Substitutions in a nanobody against an archaeal DNA polymerase subunit beta

The target is DNA polymerase subunit beta from the TACK group, possibly a single domain of it: MQRNIPEKIIKTIERLISELSKKYKIKEVYLFGSYAKGVWIKTSDIDLVVVSDDFEGIDFMTRLDIINRIIWEKRIRPFIEVIPLTPKELEEKKKYSAVIMDAKKYWIRIL

The starting nanobody, numbered sequentially along its chain, is: QVQLVESGGGLVQPGRSLRLSCAASGYTSRIFLVAWYRQAPGKQRELVASIDMLDRTKYADSVKGRFTISRDNGKNTVYLQMNSLKPEDTAVYYCNVVGSDYWGQGTQVTVSS

Predicted structure:
Amino acid sequence: MQRNIPEKIIKTIERLISELSKKYKIKEVYLFGSYAKGVWIKTSDIDLVVVSDDFEGIDFMTRLDIINRIIWEKRIRPFIEVIPLTPKELEEKKKYSAVIMDAKKYWIRIL
Amino acid sequence: QVQLVESGGGLVQPGRSLRLSCAASGYTSRIFLVAWYRQAPGKQRELVASIDMLDRTKYADSVKGRFTISRDNGKNTVYLQMNSLKPEDTAVYYCNVVGSDYWGQGTQVTVSS
């Protein structure tokens, strides 16, 4: 399986994590989807799970709105699809979410 | 899959220092969370130190203040500087990306008088 992730993609991920770290204490980050599987194409989205205790008390859609606004304002491209979870939510999704149960078999931990 | 190769182990006296190196065979990427582990005879492999793409580091309590993990992005190499070595640090040391089941041969560190 080829996991040679392009430098542009690595830099894009680094930029987002750096910007998010200004607002949140980020505990874990996982890369999944086509880039983690080695089956990406030029138009593939970047898929991340971002874990922080600081998401506690913030509903999921609000987390997405904040993160997507940062992506838009900082012109972070290509687009990154973020699943923003607390540690407790991640552990629950590992048991019950088909997406996370599949992704954890191959995902790359980057933080 | 990423393959990492360990080097730099040896036999040293207590109180001395060693620097271990962890280099990728072929292509490497700084995106990976990389960790050093160690395994002494008859014991389970344990995490020693880790470094992520933001250069954030974590250490086992037993090595804090004595060991330093670092990265040389120009050479795509991760290091473990081990100072003030003790006999209890004797083990085979491994580096790996966190979550990988593929392990290299490791590098032996022996601390003895």

All structures and binding outcomes here are computed predictions, not measurements.

The first step pairs I31V in CDR1 with V98F in CDR3. Binder I31 packs against target I5, I10 and I110, while V98 only grazes target R109. The variant is a far poorer predicted binder, with no reliable placement on the target. Valine may underfill the hydrophobic patch, or phenylalanine may crowd the edge of the site. The starting design remains the incumbent, the best so far.

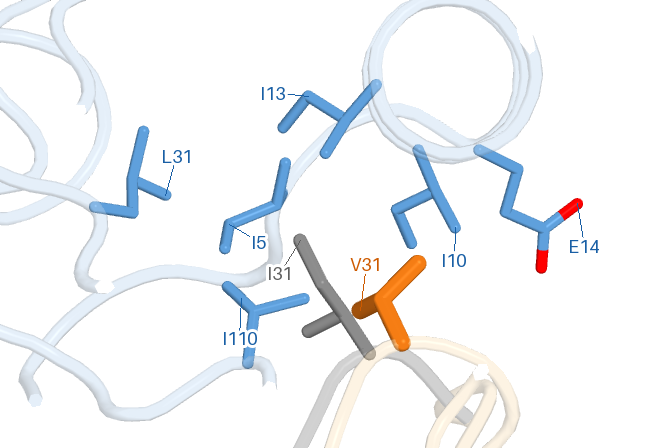
I31V is shown with the old side chain in gray, the new one in orange and target residues, including I5, I10 and I110, in blue. Throughout, dashed lines are the polar contacts of just the one model drawn; the text follows the consensus of the predictions, so the two can differ.

F32L and L33G alter neighboring CDR1 residues. F32 rests on target I108, and L33 both packs against target R109 and shares a backbone hydrogen bond with it. The modelled interaction gets much weaker, and the binding mode becomes uncertain. Losing an aromatic ring and adding a flexible glycine could both loosen the hold on this target strand.

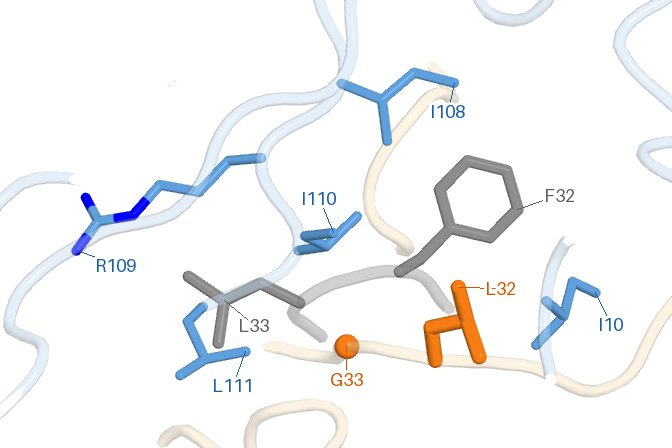
F32L and L33G are overlaid on the earlier pose, beside target I108 and R109.

S29R in CDR1 and K58N in CDR2 replace residues with no persistent target contact. The pair is predicted to be damaging. R29 reaches target I10, while N58 stays out of contact. A charge beside a hydrophobic residue may be unfavorable, but the contacts give no clear explanation.

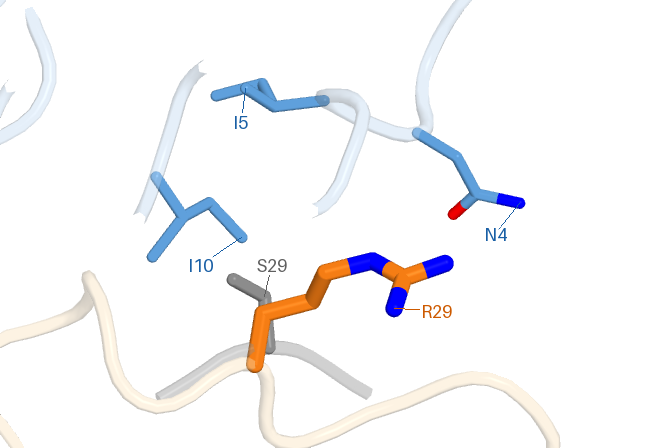
S29R is shown near target N4, I5 and I10.

Next come Y27F in CDR1 and R56G in CDR2. Y27 lies against target N4, and R56 against target L111. This variant is predicted to bind worse and has no dependable pose. Phenylalanine lacks only a hydroxyl, whereas glycine removes a whole contacting side chain, so R56G is the likelier cause, though it is not tested alone.

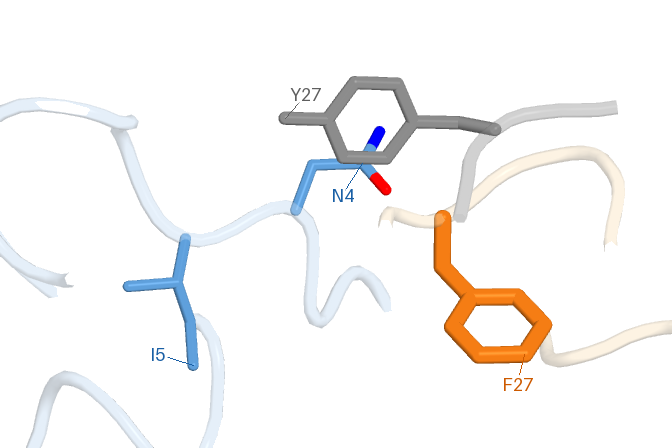
Y27F is superimposed on the earlier pose, near target N4 and I5.

The following step combines Y27L, R30N and K58W. Y27 touches target N4, R30 in CDR1 forms salt bridges with target E7 and E14, and K58 has no regular partner. Predicted binding is far weaker, with no clear docking position. Asparagine is short and neutral and cannot make salt bridges to the helix glutamates, which plausibly contributes.

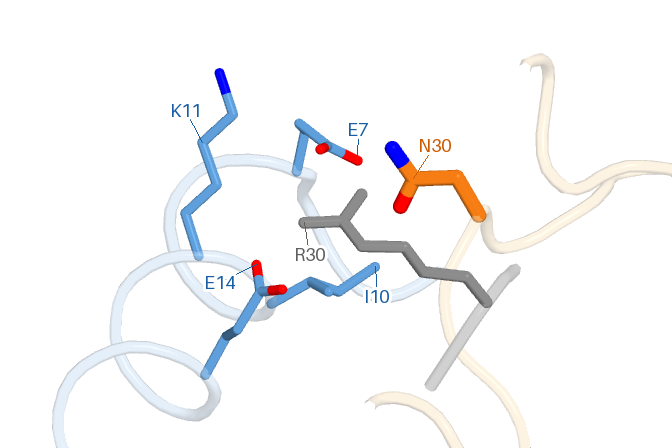
R30N is laid onto the earlier pose, facing target E7 and E14.

L33Q changes only the leucine that packs and pairs with target R109. It is predicted to be severely damaging, and the complex no longer takes a well-defined form. Glutamine has the same backbone hydrogen-bonding groups, so the side chain evidently matters, perhaps because leucine suits the nonpolar stem of the arginine.

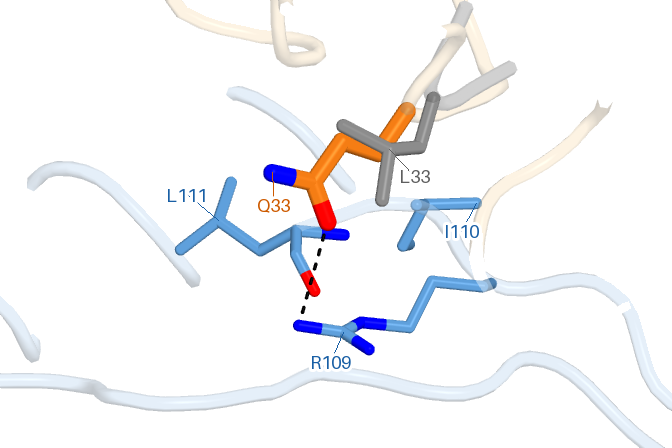
L33Q is shown beside target R109, I110 and L111.

L33I revisits the contact with target R109, together with L54D in CDR2, where the leucine packs on target I17. The result is a poorer predicted binder whose placement is uncertain. Isoleucine stays hydrophobic but branches closer to the backbone and may fit differently, while aspartate would bring a negative charge near both I17 and the acidic E14 of the target.

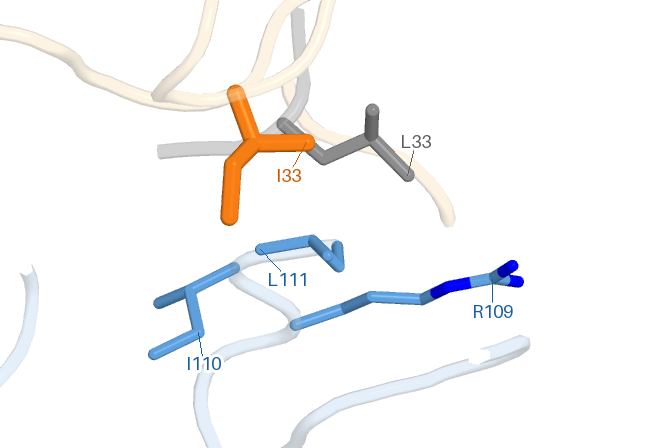
L33I is overlaid on the earlier pose, next to target R109, I110 and L111.

Y27I, R30P and R56K replace the residues that meet target N4, the E7 and E14 pair, and L111, respectively. The modelled interaction weakens sharply, leaving no trustworthy pose. Proline cannot form the salt bridges and may also distort CDR1, although the other substitutions could share responsibility.

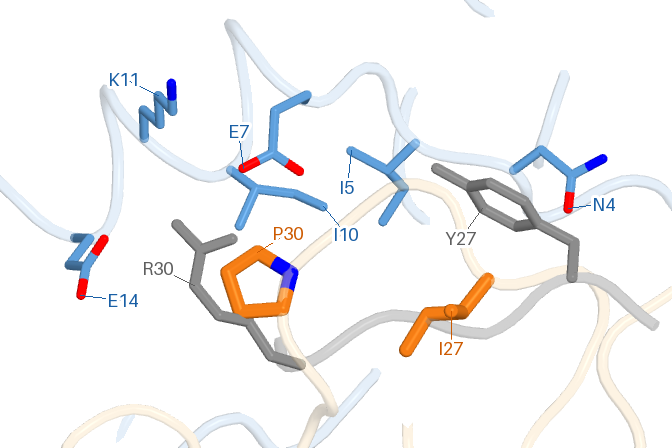
R30P and Y27I are superimposed on the earlier pose, near target N4, E7 and E14.

I31L swaps the isoleucine lying against target I5, I10 and I110 for its isomer. On its own, it yields a much poorer predicted binder with no settled binding mode. Size and hydrophobicity are essentially unchanged, so the patch appears to select for shape. That reading also fits the earlier result with valine.

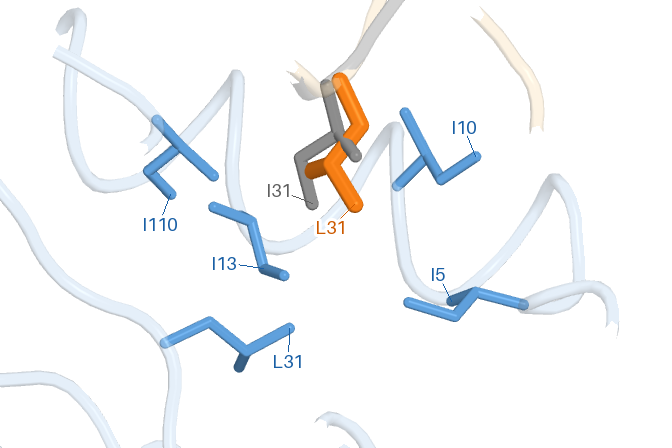
I31L is shown among target I5, I10, I13, L31 and I110.

L33E and L54T act on the leucines that contact target R109 and I17, respectively. The variant is predicted to bind far worse and cannot be placed with confidence. Glutamate might seem a natural partner for arginine, but any attraction fails to compensate here, possibly because both substitutions give up hydrophobic packing.

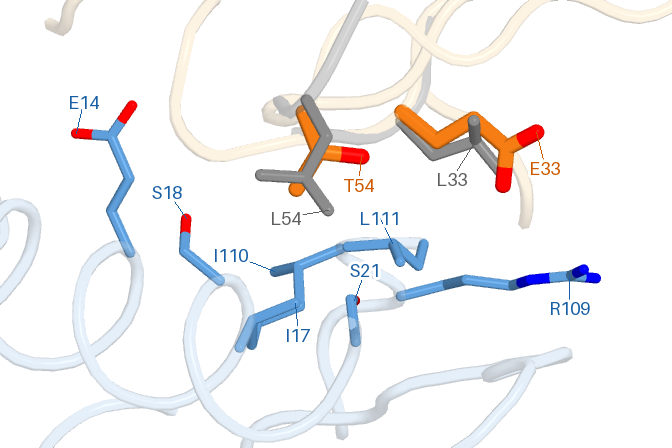
L33E and L54T are laid onto the earlier pose, with target R109, E14 and I17 nearby.

S29L is then combined with M53R. S29 makes no lasting contact, whereas M53 in CDR2 nestles among target I13, E14, I110 and L111. Together they are predicted to be highly damaging, and the pose becomes unreliable. Even with E14 close by, arginine is probably too long and polar for this largely hydrophobic site. The starting design is still the incumbent.

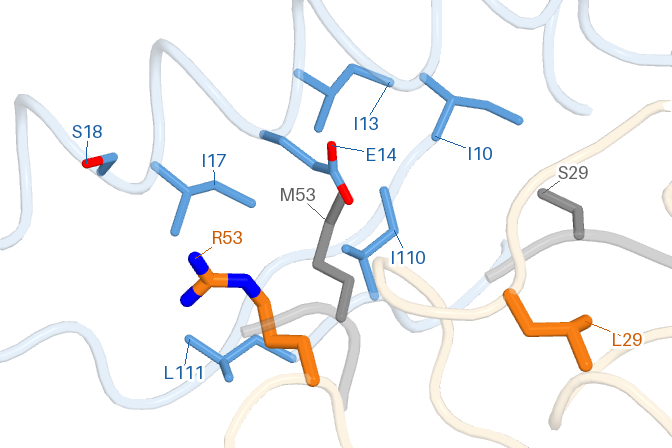
M53R and S29L are shown with target residues including I13, E14, I110 and L111.

F32Y and L54M modify the side chains resting on target I108 and I17, respectively. The modelled interaction gets stronger, and this variant becomes the incumbent. Y32 keeps the I108 contact, M54 touches target E14 as well as I17, and binder V98 now packs on target R109. Tyrosine preserves the ring and flexible methionine may adapt well to the helix, but their contributions cannot be separated.

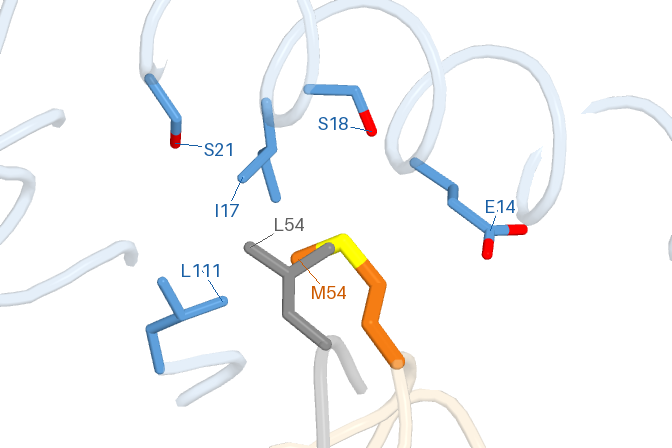
L54M is shown alongside target E14, I17 and S18.

The next step adds V34T in CDR1 and M53L and D55G in CDR2. In the incumbent, M53 packs on target I10, I13, E14 and I110, while V34 and D55 have no consistent contact. The trio is predicted to be advantageous and is carried forward. L53 packs on E14 and I110 and gains a backbone hydrogen bond with I110, while T34 and G55 remain out of contact. Elsewhere, binder T28 meets target I10, M54 reaches target L111, R56 hydrogen-bonds to the backbone of target I26, and V98 lets go of R109. CDR2 may be settling closer to the target strand, perhaps helped by glycine's flexibility, though no substitution can be credited individually.

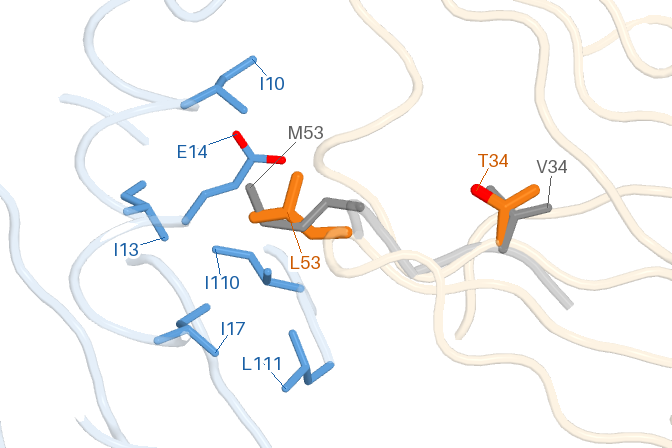
M53L and V34T are shown with target residues including E14, I110 and L111.

S29L is now tried alone, at a CDR1 position that still has no stable target contact. The variant is a better predicted binder and takes over as incumbent. L29 does not engage the target either, so contacts do not explain the gain; an effect on loop shape is possible. In hindsight, M53R was probably the harmful partner when the two came together, although the background differed.

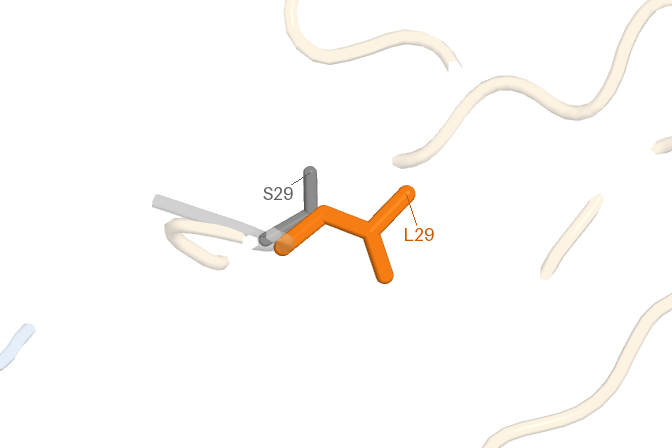
S29L is shown with no target residue close enough to be drawn.

T28V in CDR1 comes with M54L, which restores the original leucine. T28 touches target I10, and M54 lies along target E14, I17 and S18. The pair is predicted to be tolerated, with binding about the same, and the incumbent stays. V28 retains I10, L54 contacts E14, I17 and L111, and binder Y27 loses a contact with target R3. Both positions seem to accept similarly sized side chains, so methionine at 54 may not be essential.

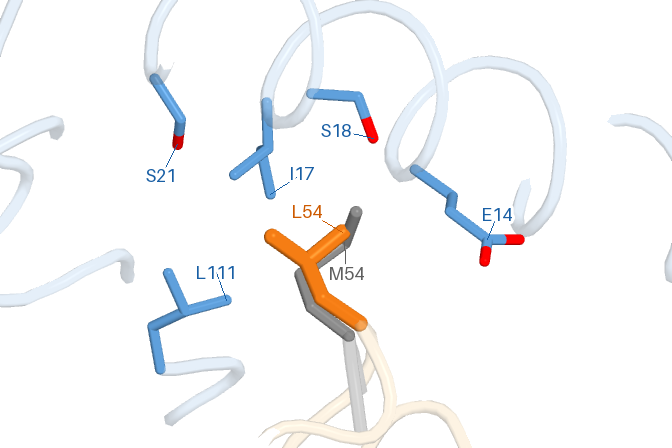
M54L is shown near target E14, I17, S18 and L111.

Y27P, D52K and R56S follow. Y27 rests on target R3, D52 in CDR2 packs on target L111, and R56 touches L111 while hydrogen-bonding to the backbone of target I26. This combination is predicted to bind much worse, with no convincing pose. Serine is probably too short for arginine's contacts, and the charge reversal at 52 or the rigid proline could add to the loss.

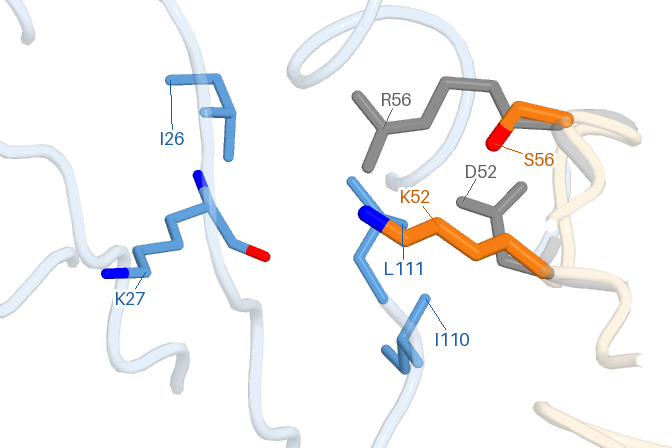
D52K and R56S are overlaid on the earlier pose, near target I26, K27 and L111.

Another step joins I31L, L53I and R56S. Binder I31 sits against target I5, I10 and I110; L53 packs on target E14 and I110, pairing with the latter's backbone; and R56 engages target I26 and L111. The modelled interaction becomes far weaker. Binder L31 keeps the old contacts and adds target L31 and I108, I53 adds target I10 and I13, and S56 loses touch with the target. Wider contact need not mean better fit. I31L was already harmful in the starting background, and losing the arginine may compound that.

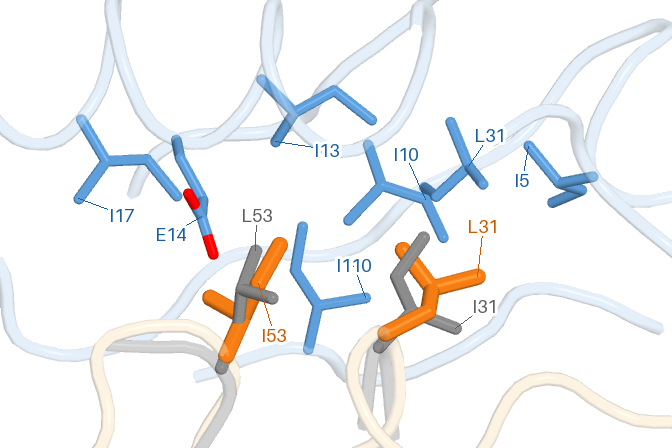
I31L and L53I are shown among target I5, I10, I13, E14, L31 and I110.

L53A shortens the side chain that packs on target E14 and I110, at the position whose backbone bonds to I110. It is predicted to be very damaging. A53 keeps the hydrogen bond and some I110 packing but loses E14. Binder Y27, I31 and M54 also lose target R3, I5 and E14, respectively. Filling the space between helix and strand apparently helps seat both loops, and the backbone bond alone is not enough.

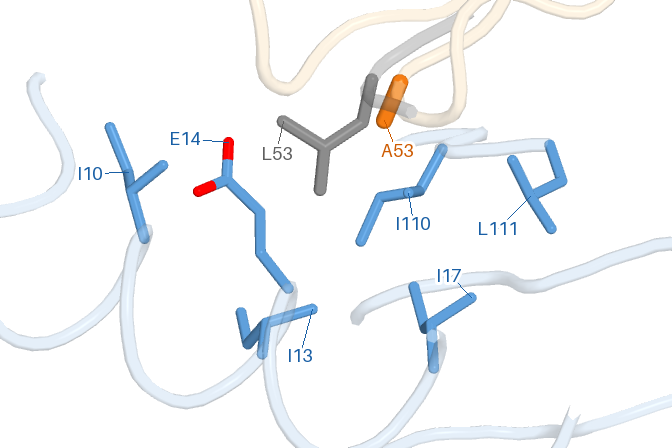
L53A is shown with target E14, I110 and their neighbors.

The best design overall carries S29L, F32Y, V34T, M53L, L54M and D55G. It is a far better predicted binder than the start, with a confidently modelled interface. Its sequence is: QVQLVESGGGLVQPGRSLRLSCAASGYTLRIYLTAWYRQAPGKQRELVASIDLMGRTKYADSVKGRFTISRDNGKNTVYLQMNSLKPEDTAVYYCNVVGSDYWGQGTQVTVSS

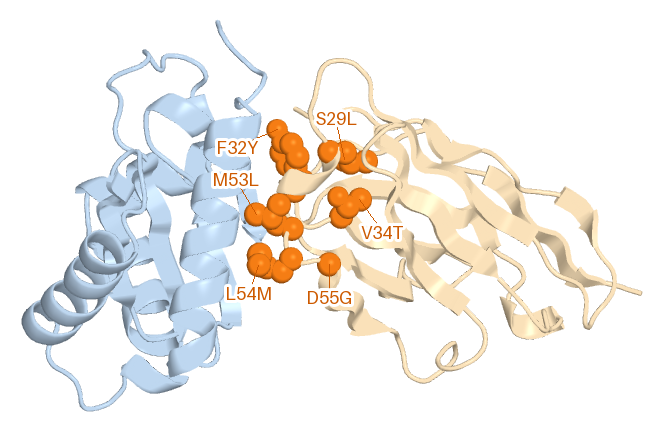
The final complex is shown with the target in pale blue, the binder in pale orange and side chains that differ from the start as orange spheres.

On this target, the predictions favor a binder whose CDR1 and CDR2 fit closely against the helix bearing E7 to S18 and the strand from I108 to L111. The clearest preferences come from single substitutions: isoleucine at binder position 31 against target I5, I10 and I110, leucine at 33 on target R109, and a substantial hydrophobic side chain at 53, leucine in the best design. Backbone hydrogen bonds from binder 33 and 53 to the target strand accompany this packing. Leucine at 29 also helps predicted binding without a direct contact.

Combined substitutions suggest, less firmly, keeping binder R30 for target E7 and E14, an aromatic ring at 32 for target I108, methionine or leucine at 54 for target I17, and R56 for target I26 and L111. Binder Y27 and D52 are retained, but their individual worth is unresolved. The predictions argue against polar or charged replacements at 33, 53 and 54, against trimming 53 or 56, and against assuming that leucine can stand in for isoleucine at 31.